# Mutating a nanobody against a Pasteurellaceae plasmid stabilization protein

The target, a plasmid stabilization protein from Pasteurellaceae: MPNWIITRPAQNNLREIMTSVSYYTGYVNSGIKLYNDLTEYFDKLAFMPLGLGTDIGDGKRQAFCRGYRIIYKIIDGNVYILTIIHSSRLYPDP

The starting nanobody, numbered sequentially along its chain: QVQLQESGGGLVQPGGSLRLSCAASGTTFIFTFAGWYRQAPGKERELVASIIDDDLTLYAESVEGRFTISRDNVKNTLYLQMNSLKPEDTAMYYCRDLSVPSWGQGTQVTVSS

Co-folded model of the target and the binder:
């Protein structure tokens, strides 16, 4: 069964996103739906890692969900989530 | 290597309460980005409560005010206190922390008259 693994930097990204969404919207439950949608998308990404994203060089790929850019790699058939950032932000980080 | 084991489910009447537990095995483990999910027959698994870092808790609208997520760092156990249970809460309940990529077998909660 293909899996995804979330790296520590990506966990930190997701934590910051969850905190920011709760603050910005004023509705704490908006964050939980985003969390659910992103992790469901990671399941799909692990199932079709070459079909859902695009190659961006250096062994990395990108995909988009809910306005967020997801940077990932494929190692031994597993998807490693490296970075999650709002799609309006630059990557790689200046 | 860490495995999560859910327990505490059962059959209860509407208005009743249950407390679910989620124990980590294998090594000493600390929940840092954890949640409880449920899956009713014919439905997708949905996140109903999450606890992030030390103090950020999030709840689905359908359970807010009735469910409370918590953790005990000494016992490395995640809890879901479920009060004022409704038939709509009937589901298999699962815990997860994002550092653990696998799902457990879950614990069944059935709310029926």
């Amino acid at each position: 069964m293909p899996n995804w693994i979330i790296t520590r930097p990506a966990q930190n990204n997701l934590r910051e996103i969850m905190t920011s969404v709760s603050y910005y919207t004023g509705y704490v439950n908006s964050g939980i739906k985003l969390y659910n949608d992103l992790t469901e998308y990671f399941d799909k990404l692990a199932f079709m890692p070459l079909g859902l994203g695009t190659d961006i060089g250096d062994g990395k790929r990108q995909a988009f969900c809910r306005g967020y850019r997801i940077i990932y790699k494929i190692i031994d058939g597993n998807v490693y989530i490296l970075t999650i950032i709002h799609s309006s932000r630059l990557y790689p980080d200046p | 290597q860490v495995q999560l084991q859910e327990s505490g489910g059962g059959l209860v009447q509407p208005g009743g309460s249950l407390r679910l537990s989620c124990a980590a095995s294998g090594t000493t483990f600390i929940f840092t980005f954890a949640g409880w999910y449920r899956q009713a027959p014919g439905k997708e698994r949905e996140l109903v409560a999450s606890i992030i870092d030390d103090d950020l808790t999030l709840y689905a609208e359908s359970v807010e005010g009735r469910f409370t997520i918590s953790r005990d760092n000494v016992k490395n156990t995640l809890y879901l206190q479920m009060n004022s249970l409704k038939p709509e809460d009937t589901a298999m309940y699962y815990c997860r922390d994002l550092s653990v990529p696998s799902w457990g077998q879950g614990t069944q909660v059935t709310v029926s008259s």

All structures and binding effects here were predicted by computer, not measured.

1. The binder bearing Y59I was predicted to engage the target about as tightly as the starting design, which remained the template. In CDR2, Y59 only grazed the target's N29 and I32, and isoleucine likewise grazed V28 and I32. Contacts shifted elsewhere, but the aromatic ring appeared to matter little.

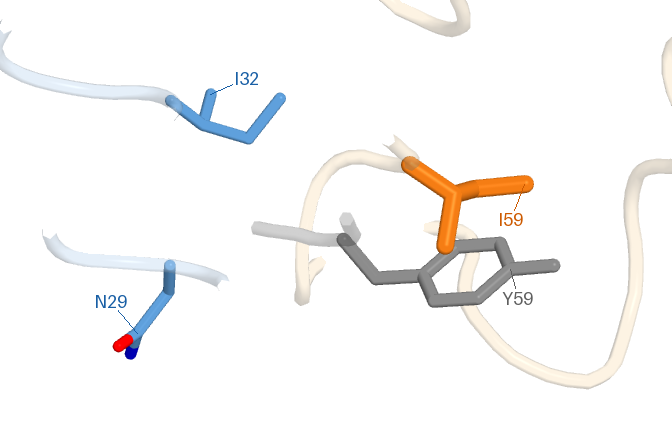
Y59I near target N29 and I32, with the old side chain in gray, the new one in orange and target residues in blue. In every panel, a dashed line is a polar contact in that particular model; only those that persist from model to model count as bonds in the text.

2. Let's talk about L56P. It badly hurt predicted binding and was dropped. L56 in CDR2 had only brushed the target's T19, yet with proline the binder could not be placed reliably. Proline restricts the backbone and lacks an amide hydrogen, so it may have distorted the loop.

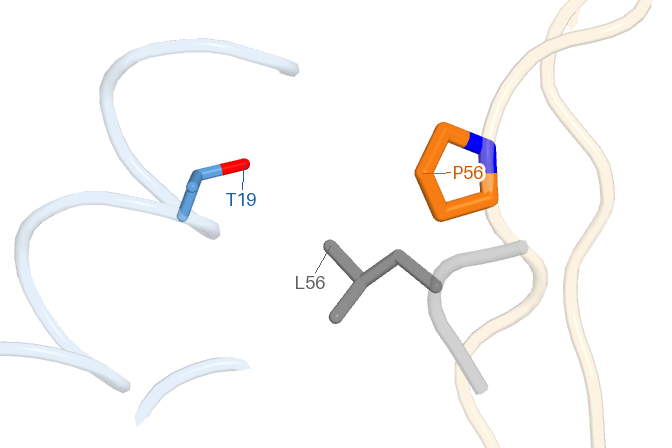
L56P, shown with target T19.

3. When F33L was modeled, the complex was about as stable as before, and the template stayed. In CDR1, F33 had rested against the target's helical residues L14, R15 and Y35. The smaller leucine met Q11 instead and made a backbone hydrogen bond to Y35, apparently an even trade.

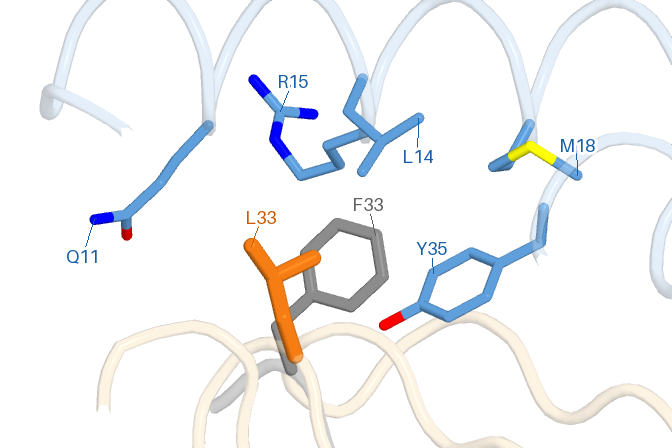
F33L among target Q11, L14, R15, M18 and Y35.

4. Following T32N and Y59F, the predicted complex was about equally stable, so neither mutation was kept. Binder position 32 in CDR1 stayed peripheral, skimming target R8 and Q11 instead of R8 and R15. F59 hydrogen-bonded to target N29 through its backbone, an interaction that needs no particular side chain.

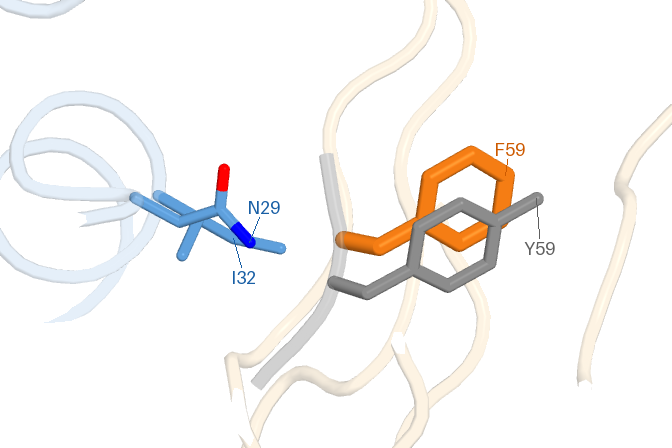
Y59F beside target N29 and I32.

5. The binder bearing S99Y was predicted to engage the target more tightly and became the template. Serine at this CDR3 position had hardly reached target Q11, whereas tyrosine lay against both Q11 and the strand residue I6. The binder's L98 also picked up target Q11 and L14, and its R96 formed a salt bridge with target D43. Fuller contact along CDR3 probably explained the gain.

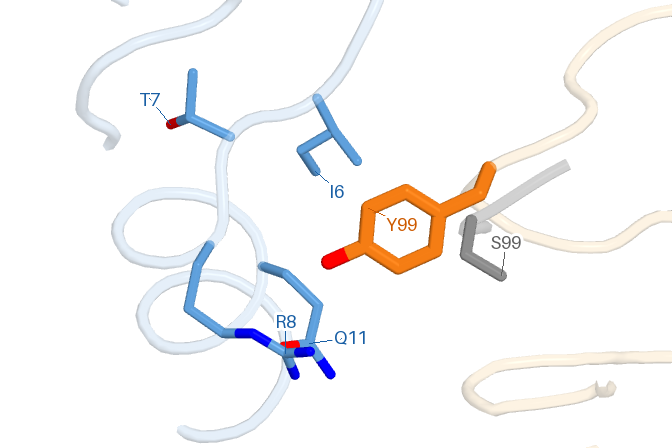
S99Y with target I6, T7, R8 and Q11.

6. Next came Y99T with P101G, both in CDR3. The pair helped predicted binding and was carried forward. T99 gave up tyrosine's packing for a backbone-to-backbone hydrogen bond with target I6, while G101 only skimmed N3 and W4, where proline had sat against W4. The binder's S50 also gained a hydrogen bond to target Y35. Threonine favors extended backbones, which may suit pairing with a strand, but neither mutation could be credited alone.

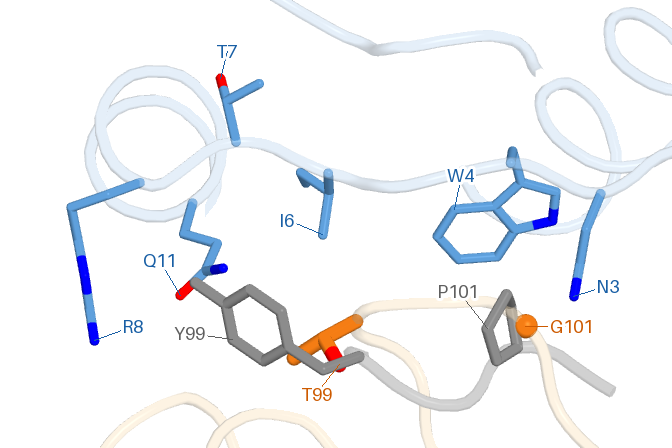
Y99T and P101G with target N3, W4, I6, T7, R8 and Q11.

7. When L98V was modeled, the complex was destabilized, and the template kept leucine. From CDR3, L98 had touched the target's W4 on the strand and Y35 and T39 on a helix. Valine held W4 and T39 but lost Y35, probably because it was too short to span them all.

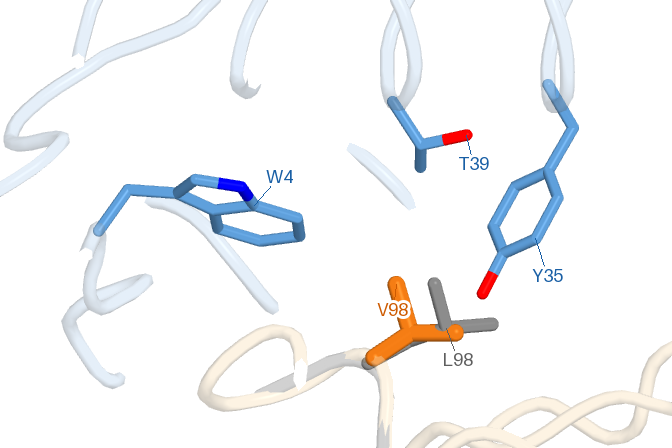
L98V against target W4, Y35 and T39.

8. Following F33M, the predicted complex was more stable, and this design became the template. F33 had by now been contacting target Q11 and L14. Methionine kept both and added I6 and Y35, while the neighboring binder residue T32 gained a hydrogen bond to Q11. A flexible, unbranched side chain may have followed this largely hydrophobic surface better than a rigid ring.

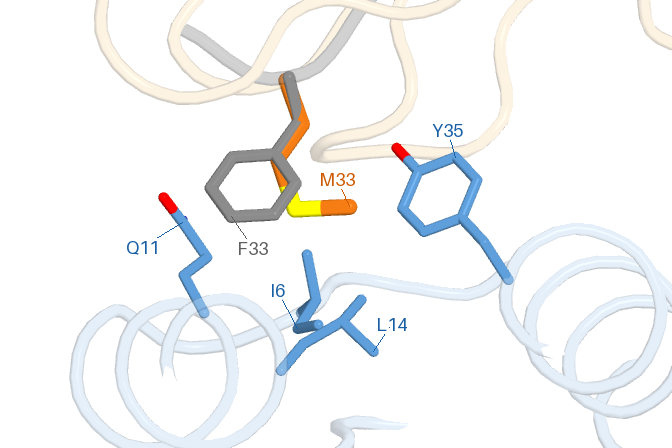
F33M among target I6, Q11, L14 and Y35.

9. The binder bearing S50L was predicted to engage the target far less tightly, and the template was unchanged. S50 in CDR2 had both touched and hydrogen-bonded to target Y35. Leucine kept the touch but could not make that bond. The binder's I52 and L58 also lost Y35, and its L98 lost target W4, suggesting that the extra bulk unsettled the surrounding interface in this template.

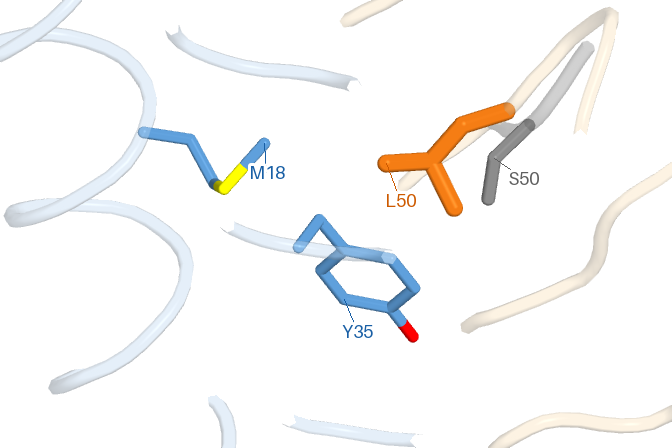
S50L with target M18 and Y35.

10. Consider T32V with L56N. Together they hurt predicted binding and were discarded. Valine lacked the hydroxyl of T32, and the hydrogen bond to target Q11 disappeared. N56 merely brushed target R15 and T19, where leucine had leaned on R15. Salt bridges from binder D53 to target R8 and from binder D55 to target R15 also vanished. Either mutation could have been responsible.

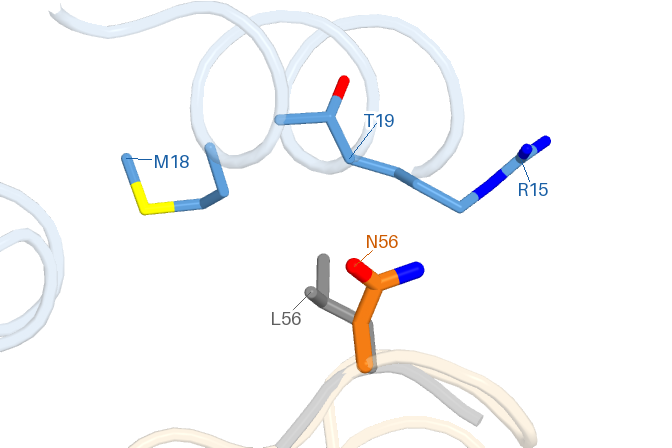
L56N near target R15, M18 and T19.

11. When L98I was modeled, the complex was destabilized, so leucine stayed. Isoleucine retained target Y35 but lost W4 and T39. The two side chains are the same size, which pointed to shape: like valine, isoleucine branches next to the backbone, and that seemed to fit poorly between the target's strand and helix.

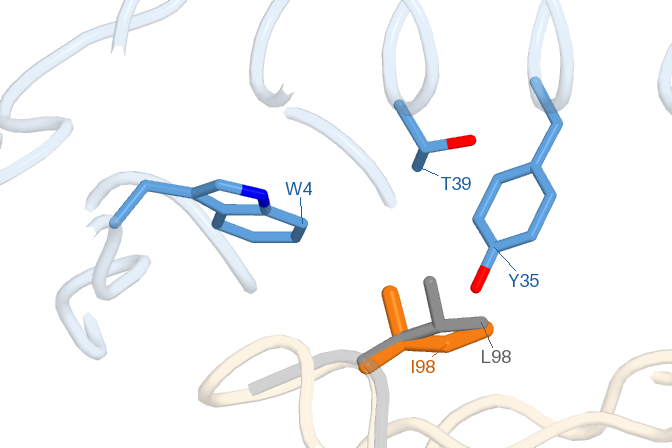
L98I against target W4, Y35 and T39.

12. Following T57H and T99W, the predicted complex was far less stable, and both were dropped. Binder T57 in CDR2 had made no lasting contact, and histidine only grazed target V28 and N29. W99 lay against target T7, R8 and Q11 but lost the backbone bond to I6, while binder M33 lost target I6 and Y35. The large ring may have displaced CDR3, although tyrosine had helped here earlier and the histidine's effect was not separated.

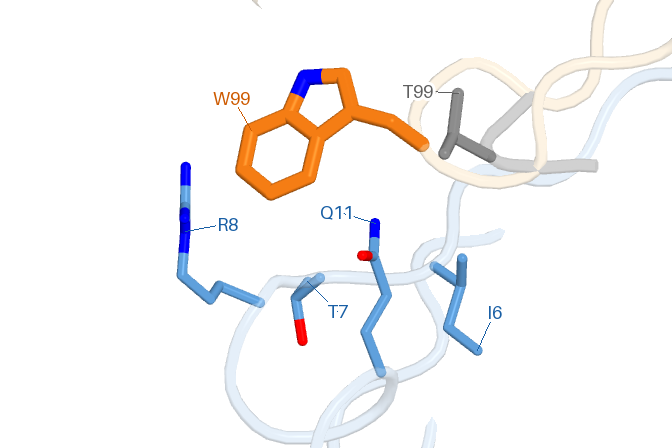
T99W with target I6, T7, R8 and Q11.

13. The binder bearing D55Q and L58T, both in CDR2, was predicted to engage the target far less tightly and was set aside. Neutral glutamine lost the salt bridge from D55 to target R15 and found no steady partner. L58 had covered target M18, I32 and Y35, while the smaller, more polar threonine kept only I32. Both the lost charge and the lost hydrophobic cover were plausible causes.

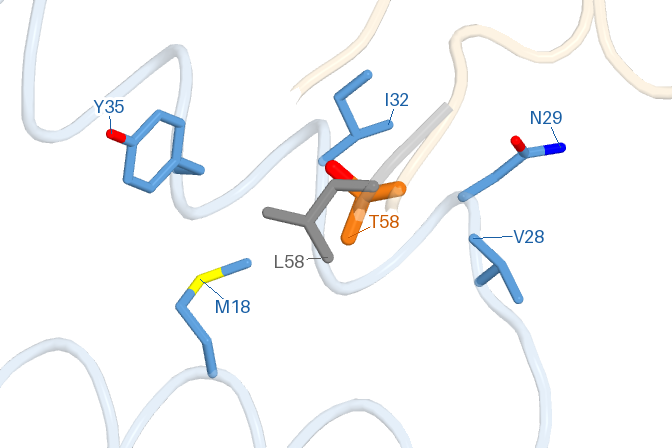
L58T with target M18, V28, N29, I32 and Y35.

14. Let's talk about S50L with G101P. The combination helped predicted binding and became the template. L50 again gave up the hydrogen bond to target Y35, but now nestled against both I32 and Y35. The restored P101 sat against target W4, and binder L98 gained target I6. This design differed from design 9 only by the proline, so proline rescued the L50 binder, perhaps by steadying CDR3. G101P alone was not tried, leaving leucine's own contribution unknown.

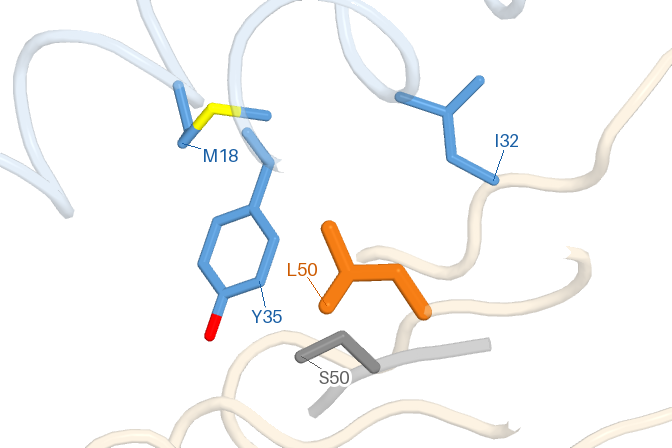
S50L with target M18, I32 and Y35.

15. When M33I was modeled, the complex was essentially unaffected in stability, and methionine stayed. M33 had touched target Q11, L14, R15 and Y35, while isoleucine kept only R15 and Y35. The binder's L98 picked up Q11, which may have compensated. In this template, position 33 tolerated a branched side chain.

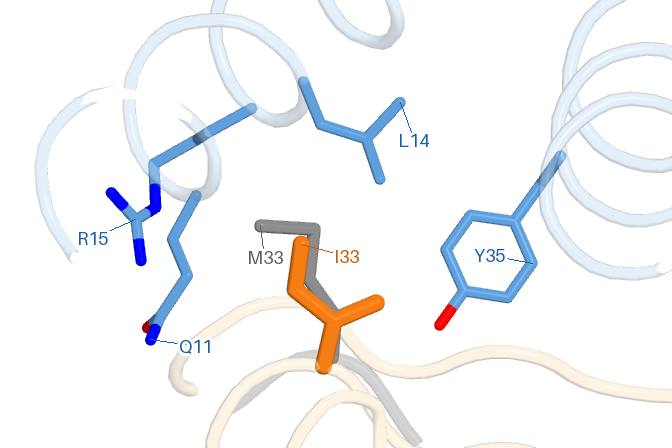
M33I among target Q11, L14, R15 and Y35.

16. Following L98F, the predicted complex was far less stable, so the template was retained. Leucine had been contacting target W4, I6, L14 and Y35. Phenylalanine kept I6, L14 and Y35 but exchanged W4 for Q11. That modest shift did not explain so large a loss, though the ring may have been too bulky for the site.

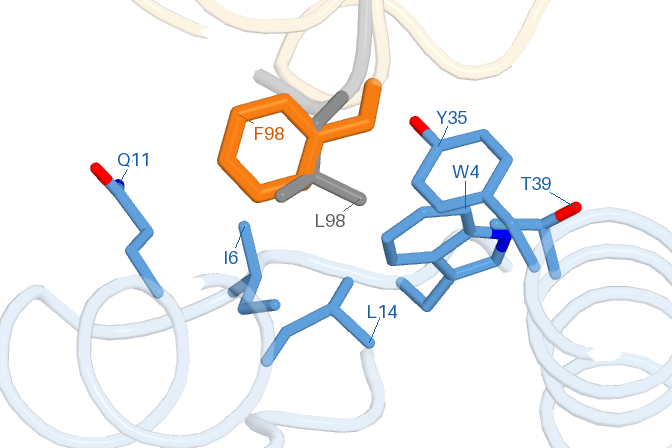
L98F with target W4, I6, Q11, L14, Y35 and T39.

17. The binder bearing L58F was predicted to engage the target about as tightly as the template and was not adopted. Phenylalanine preserved leucine's contacts with target G31 and I32 and reached M18 as well. There seemed to be room for a ring, but the added contact brought no clear benefit.

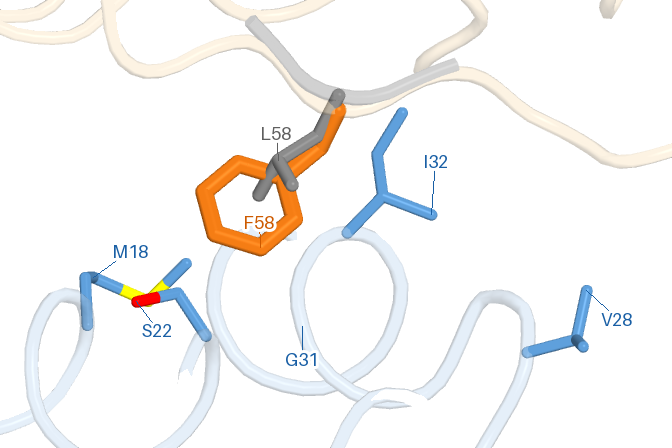
L58F with target M18, S22, V28, G31 and I32.

The best design overall was design 14, carrying F33M, S50L and S99T, with proline back at 101. It had a confidently modeled interface and far better predicted binding than the starting nanobody.

Its sequence: QVQLQESGGGLVQPGGSLRLSCAASGTTFIFTMAGWYRQAPGKERELVALIIDDDLTLYAESVEGRFTISRDNVKNTLYLQMNSLKPEDTAMYYCRDLTVPSWGQGTQVTVSS

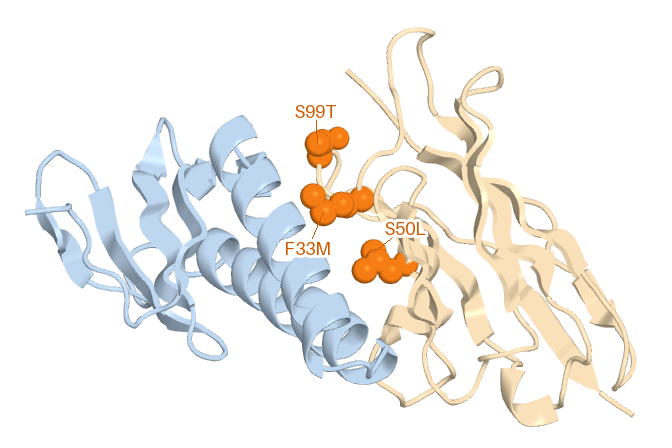
The final complex, with the target in pale blue, the binder in pale orange and side chains that differ from the start as orange spheres.

For this target, the predictions favored hydrophobic side chains fitted around its Y35. Binder position 98 was especially selective: leucine reached target W4, I6, L14 and Y35, and outperformed valine, isoleucine and phenylalanine. At binder position 33, facing target Q11, L14, R15 and Y35, methionine beat phenylalanine, and isoleucine later matched methionine. The binder's L47, L50 and L58 covered target I32, with leucine or phenylalanine acceptable at 58, and its I52 met target M18. Leucine at 50 was favored only alongside P101, which sat against target W4.

Polar contacts bordered this core in the final model: salt bridges from binder D53 to target R15 and from binder R96 to target D43, and hydrogen bonds from binder E61 to target N29. Threonine at binder position 99 was favored as part of a pair, though its backbone bond to target I6 was not evident in the final interface. Position 59 tolerated the hydrophobic replacements tried.

The predictions argued against proline at 56, any tested replacement of L98, and leucine at 50 with glycine at 101. They also disfavored T32V with L56N, T57H with T99W, and D55Q with L58T, without showing which member of each pair was responsible.